Scientist: The target is a YbaB/EbfC family DNA-binding protein from Mycobacteroides abscessus: MTTPTTGQPAVSGPAARSAQEIFESLDDHGKNDFVDKELDDVYDGLDRLIKKLGALKVKVESEDGRMAVTVAYNGRTVELYMDDGLTTQRDHLSLEREANELAALAWKEIQRMRQEIENKAIEFMPPG

The starting design is a 67-residue minibinder: SLELKEIIKTQEVHRDLPEEALESFEKELEKMVMGNIKGLEKVEAKAKKVGPDTIVIEITFKYLSPN

Predicted complex (target, then binder):
């Protein structure tokens, strides 16, 4: 959130106007210029948000540790690990079912972590 | 009486986002704009991938103005 950028605490008397009052006091041209300036700040924060979200990965392992699935922010499976010989030792349908279950668990955790980052989205905006 | 007015801004953004992430990006962008600019009735963001590392974003800022 940006406060009035021309405002040093130069107003030692009355409290600074709220951001809503500032925007509402501008004519259409002033509103347009205000939006342009604020968008620069928004886009700077978006770069940080995108990098934070893009770094999210969750790995979930099977109970015996012989299979693991890693899922990225966008729901894409980016790694599937199977211990040597697993495909010759277990039924294919059983392997597919377990891989899908691991992926679903990883995706659920990704959604939880994404919500946490999104709840803090305003922290990516420089203070005014 | 109040009239709903719009400001529309379009910008190229050089980000590497896959197609499936665009809706989430739009919603986060709307949240960030609404958090930064008070006095808006609504913000709508649309993002379209136009190249391997390029997204075109259109943001509509809606606000109420006296007639």

How does it sit?

Colleague: All the structures and binding outcomes here are computed, not measured. The binder's first strand lies along a target helix, with K5 and K9 forming salt bridges to target D28 and D36. Its own helix sets F25, L29 and M32 against a hydrophobic stretch including target V42, L46 and I50. Binder I37, F61 and Y63 gather around target F23 and V35.

Scientist: What does the candidate Q11V/N36K do?

Colleague: Computed binding goes up, making this the current lead. Valine keeps glutamine's contact with target Y43. Lysine, like asparagine, touches target V42, but also reaches M125 and forms salt bridges with E38 and D41. That charge pairing plausibly helps, though the two replacements aren't tested separately.

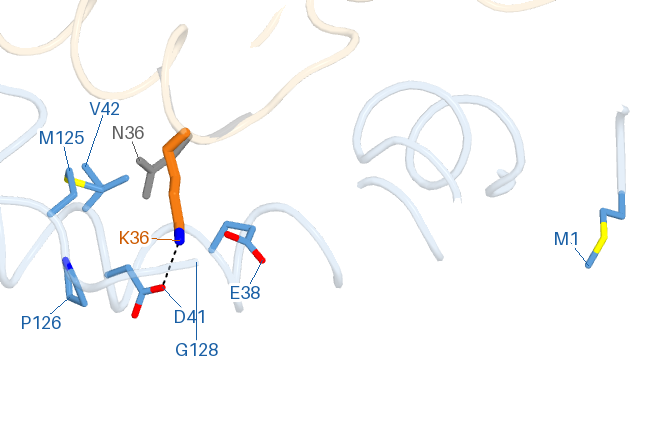
N36K near target E38, D41 and V42, with the old side chain gray, the new one orange and target residues blue. In every panel, a dashed line is a polar contact in that particular model; the description keeps to bonds found in a majority of the models.

Scientist: And Y63W?

Colleague: Computed binding goes down sharply. Tyrosine rests against target F23 and K31 and hydrogen-bonds to D28. Tryptophan is bulkier and lacks the hydroxyl, so it may fit poorly, but this candidate can't be placed reliably enough to tell.

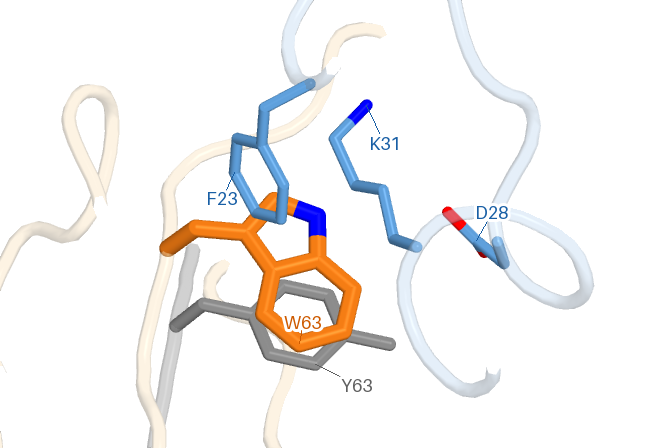
Y63W with target F23, D28 and K31.

Scientist: How does K5R/M32F fare?

Colleague: It lowers computed binding. Arginine preserves the salt bridge to target D28. Phenylalanine keeps target A121 but trades methionine's contacts with G45 and M125 for V42 and I122, while binder F25 and V33 lose contacts. The rigid ring may unsettle the helix, though either replacement could be responsible.

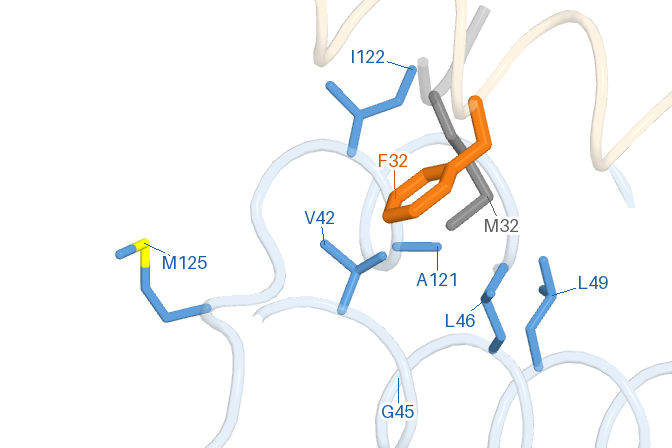
M32F among target V42, G45, A121, I122 and M125.

Scientist: What about E28T?

Colleague: Computed binding rises, and T28 joins the current lead. Glutamate sits against target E118, another negative charge. Threonine still touches E118 and adds target I122, which binder K31 now meets too. Relief of charge repulsion is a likely reason.

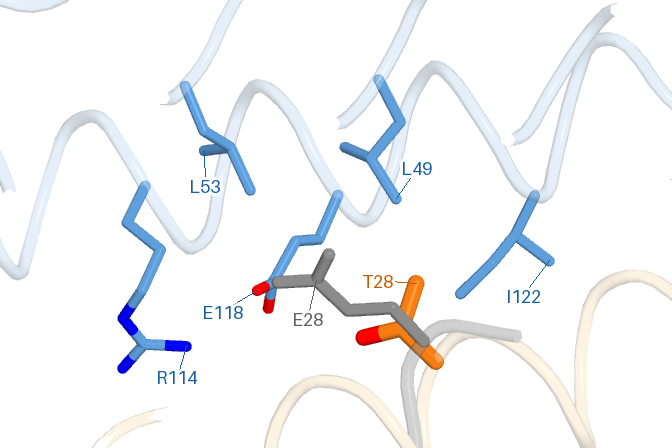
E28T beside target E118 and I122.

Scientist: What happens with K36F?

Colleague: There is a large drop in computed binding. The ring still touches target D41 and V42, but lysine's salt bridges to E38 and D41 vanish, as do hydrogen bonds to the target's tail. This acidic patch seems to need more than a hydrophobic cover.

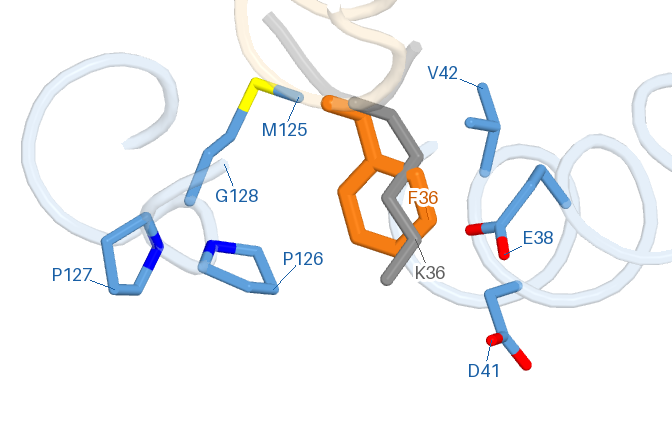
K36F near target E38, D41, V42 and P126.

Scientist: And L29R?

Colleague: That sends computed binding steeply down. Leucine lies against target L46, and burying a charge in such nonpolar surroundings is probably costly. The modelled arrangement is too uncertain to assign contacts to arginine.

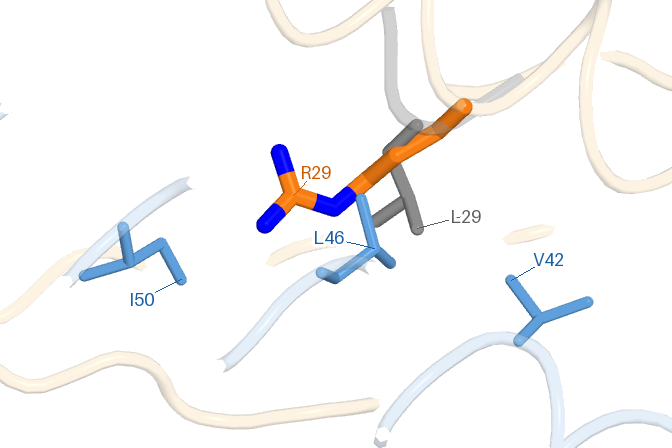
L29R with target V42, L46 and I50.

Scientist: What does K9R give?

Colleague: Computed binding holds steady, so K9 stays. Both side chains hydrogen-bond to target N32, pair with D36 and touch L39. One long, positive residue apparently stands in for the other.

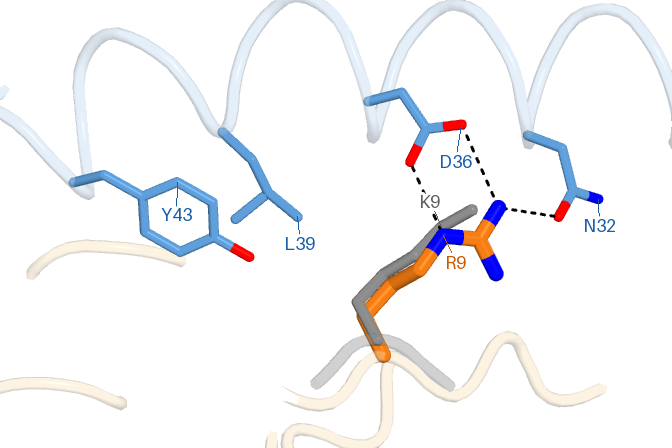
K9R beside target N32, D36 and L39.

Scientist: How about M32V?

Colleague: Computed binding falls a long way. Methionine fits among target G45, A121, I122 and M125. Valine keeps the latter two and adds V42, but loses G45 and A121. It may be too short to fill the space beside these small residues, and its branching suits a helix less well.

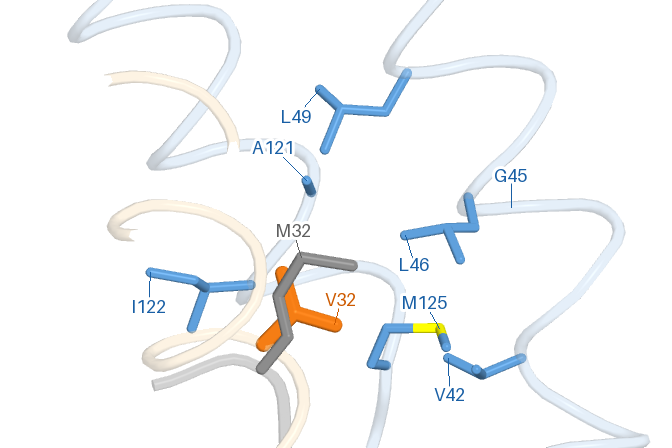
M32V among target V42, G45, A121, I122 and M125.

Scientist: What comes of K9F?

Colleague: Computed binding is about level, and the current lead stands. The binder is modelled in a different pose, however: phenylalanine meets target L49, L53, I117, E118 and I122 instead of N32, D36 and L39. So this doesn't show that a ring suits lysine's original site.

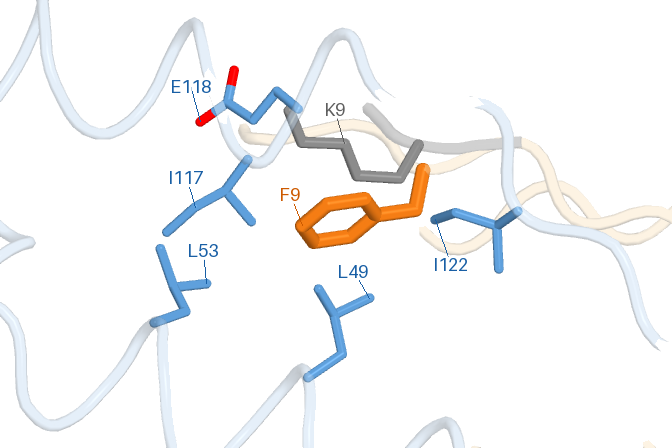
K9F near target L49, L53, I117 and I122, with the old binder laid onto the new pose.

Scientist: And P18Y?

Colleague: It leaves computed binding much the same, and proline stays. Both residues touch target Y73 and N74 from a binder loop. Tyrosine also reaches target W107, without evident benefit.

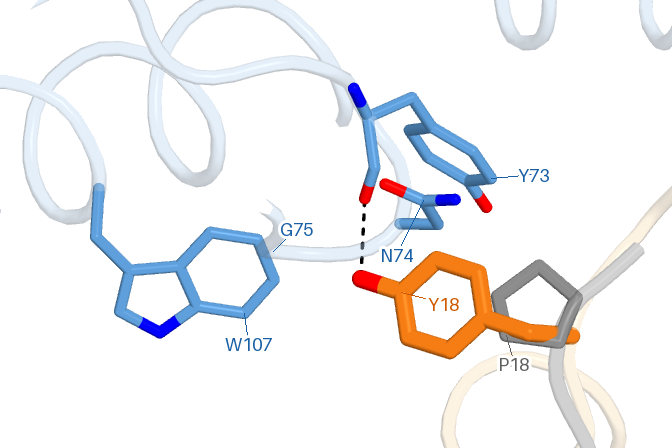
P18Y beside target Y73, N74 and W107.

Scientist: How does R15L do?

Colleague: Computed binding goes up greatly, and this candidate becomes the current lead. In this loop, arginine touches target I50 and forms a salt bridge with D47. Leucine gives up the bridge and nestles among target I50, L53 and Y73, while binder V11, V13 and D16 gain contacts. Fitting this hydrophobic patch appears to outweigh the charge pair and a few contacts lost elsewhere.

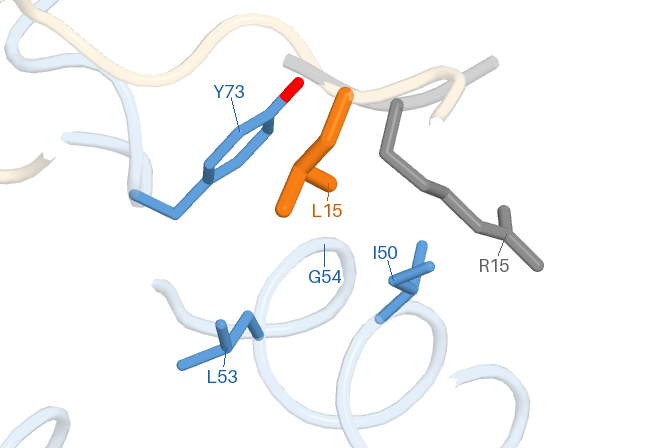
R15L near target I50, L53 and Y73, with the old binder laid onto the new pose.

Scientist: What about G39N?

Colleague: Here computed binding goes down. Glycine only grazes target Q20, F23 and E24. Asparagine leans on Q20, but binder K38 loses that same partner, and binder I37 loses target V35. The loop may depend on a backbone shape that glycine adopts more easily.

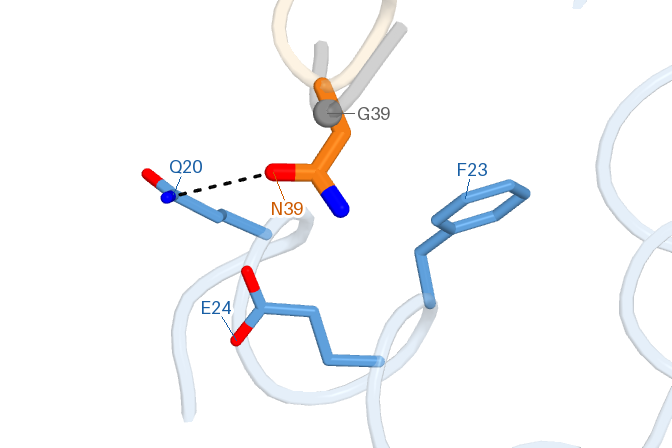
G39N with target Q20, F23 and E24.

Scientist: And S24Q?

Colleague: Computed binding hardly moves, so serine remains. Its hydrogen bond to target E118 gives way to a contact with Q115, suggesting that this particular bond is dispensable.

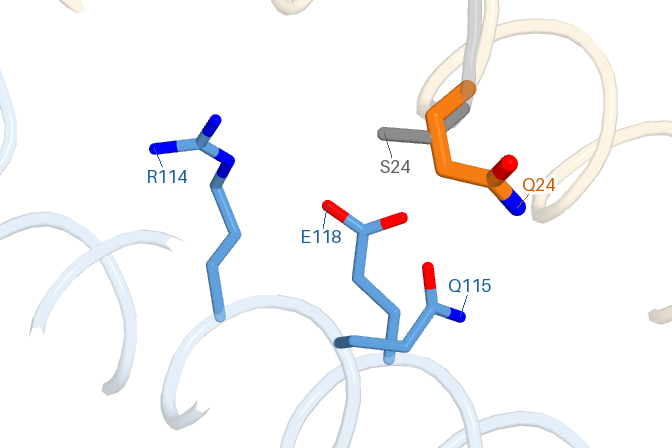
S24Q near target R114, Q115 and E118.

Scientist: What does L29A do?

Colleague: It brings computed binding down. Alanine scarcely reaches target L46, leucine's partner, and binder M32 picking up that contact apparently doesn't compensate. Together with L29R, this suggests the position needs both bulk and nonpolar character.

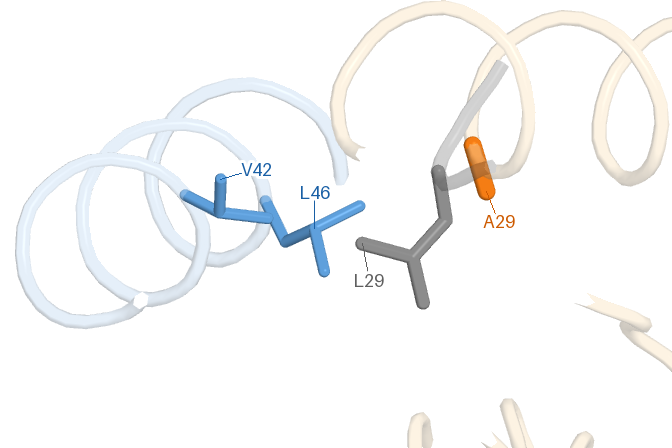
L29A beside target V42 and L46.

Scientist: How does L15M/I37A compare?

Colleague: Computed binding drops heavily. Methionine retains leucine's contacts with target I50, L53 and Y73. Isoleucine sits among target F34, V35, E38 and L39, whereas alanine has no lasting contact. That points toward I37A, although the pair can't separate the effects.

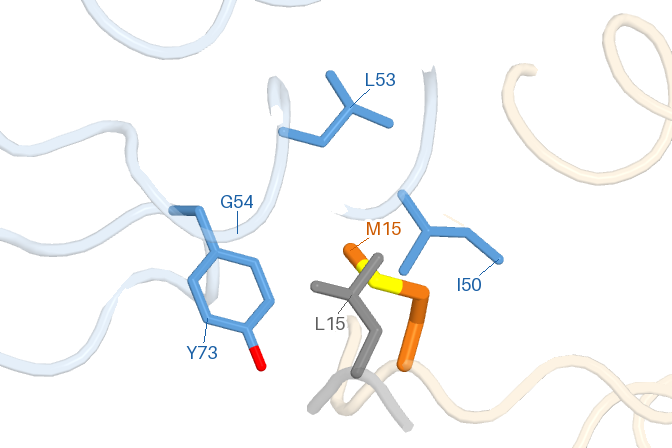
L15M among target I50, L53 and Y73.

Scientist: What happens with F25L?

Colleague: Little changes in computed binding, and F25 is kept. The ring touches target L46, L49 and L53, while leucine touches I50. Either hydrophobic side chain seems able to serve on this face of the helix.

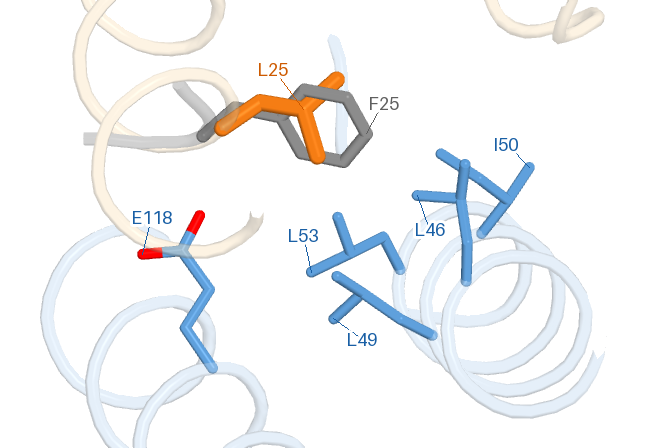
F25L with target L46, L49, I50 and L53.

Scientist: And K36R?

Colleague: Computed binding is essentially unchanged, so the current lead keeps lysine. Arginine preserves the salt bridges to target E38 and D41 and also hydrogen-bonds to the tail's backbone. Set beside K36F, this suggests positive charge is what counts.

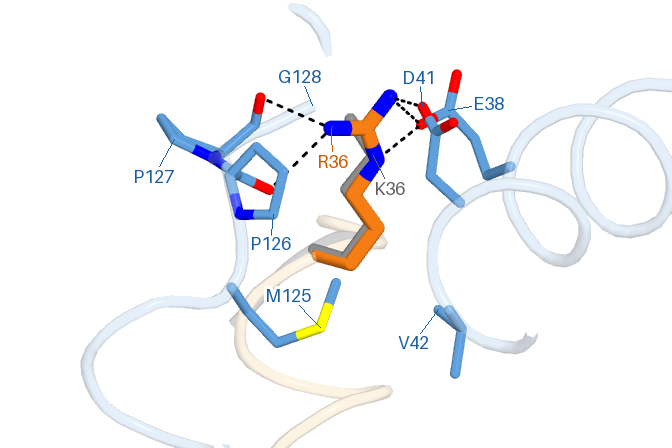
K36R near target E38, D41, P126 and P127.

Scientist: How about L15Y?

Colleague: Computed binding declines. Tyrosine meets the same target I50, L53 and Y73, but binder D16 loses its backbone hydrogen bond to Y73, and binder V11 loses target L46. The larger ring may push its neighbours out of place.

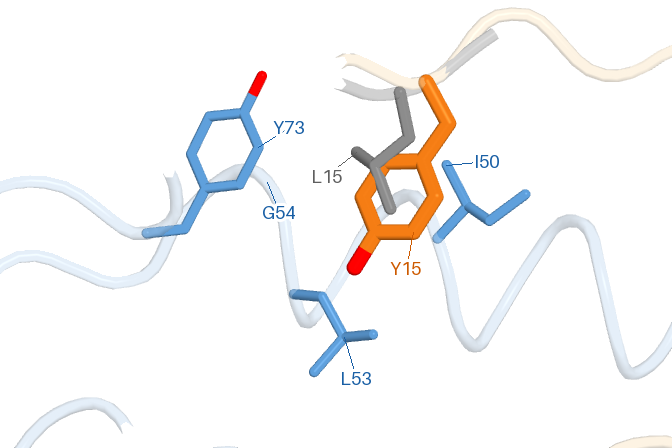
L15Y among target I50, L53 and Y73.

Scientist: Which candidate is best overall?

Colleague: The one carrying Q11V/R15L/E28T/N36K, with computed binding far above the start and a confidently predicted interface: SLELKEIIKTVEVHLDLPEEALESFEKTLEKMVMGKIKGLEKVEAKAKKVGPDTIVIEITFKYLSPN

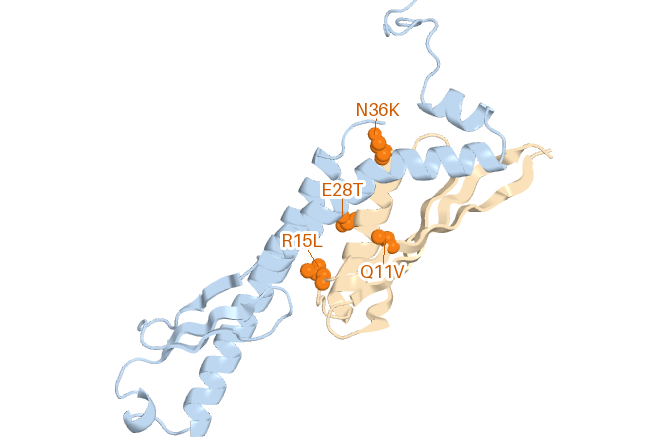
The final complex, with the target pale blue, the binder pale orange and side chains that differ from the start as orange spheres.

Scientist: So what does this target want from a binder?

Colleague: The predictions favor well-fitted hydrophobic side chains: leucine at binder position 15 against target I50, L53 and Y73, leucine at 29 against L46, methionine at 32 beside G45 and A121, and probably isoleucine at 37 near F34 and V35. They also favor lysine or arginine at 36 for target E38 and D41, neutral threonine at 28 beside E118, tyrosine at 63 reaching D28, and glycine at 39. Binder positions 18, 24 and 25 tolerate the alternatives tried. The predictions argue against an acid facing target E118, arginine or tyrosine at binder position 15, charge at 29, shorter side chains at 29 or 32, phenylalanine at 36 and tryptophan at 63.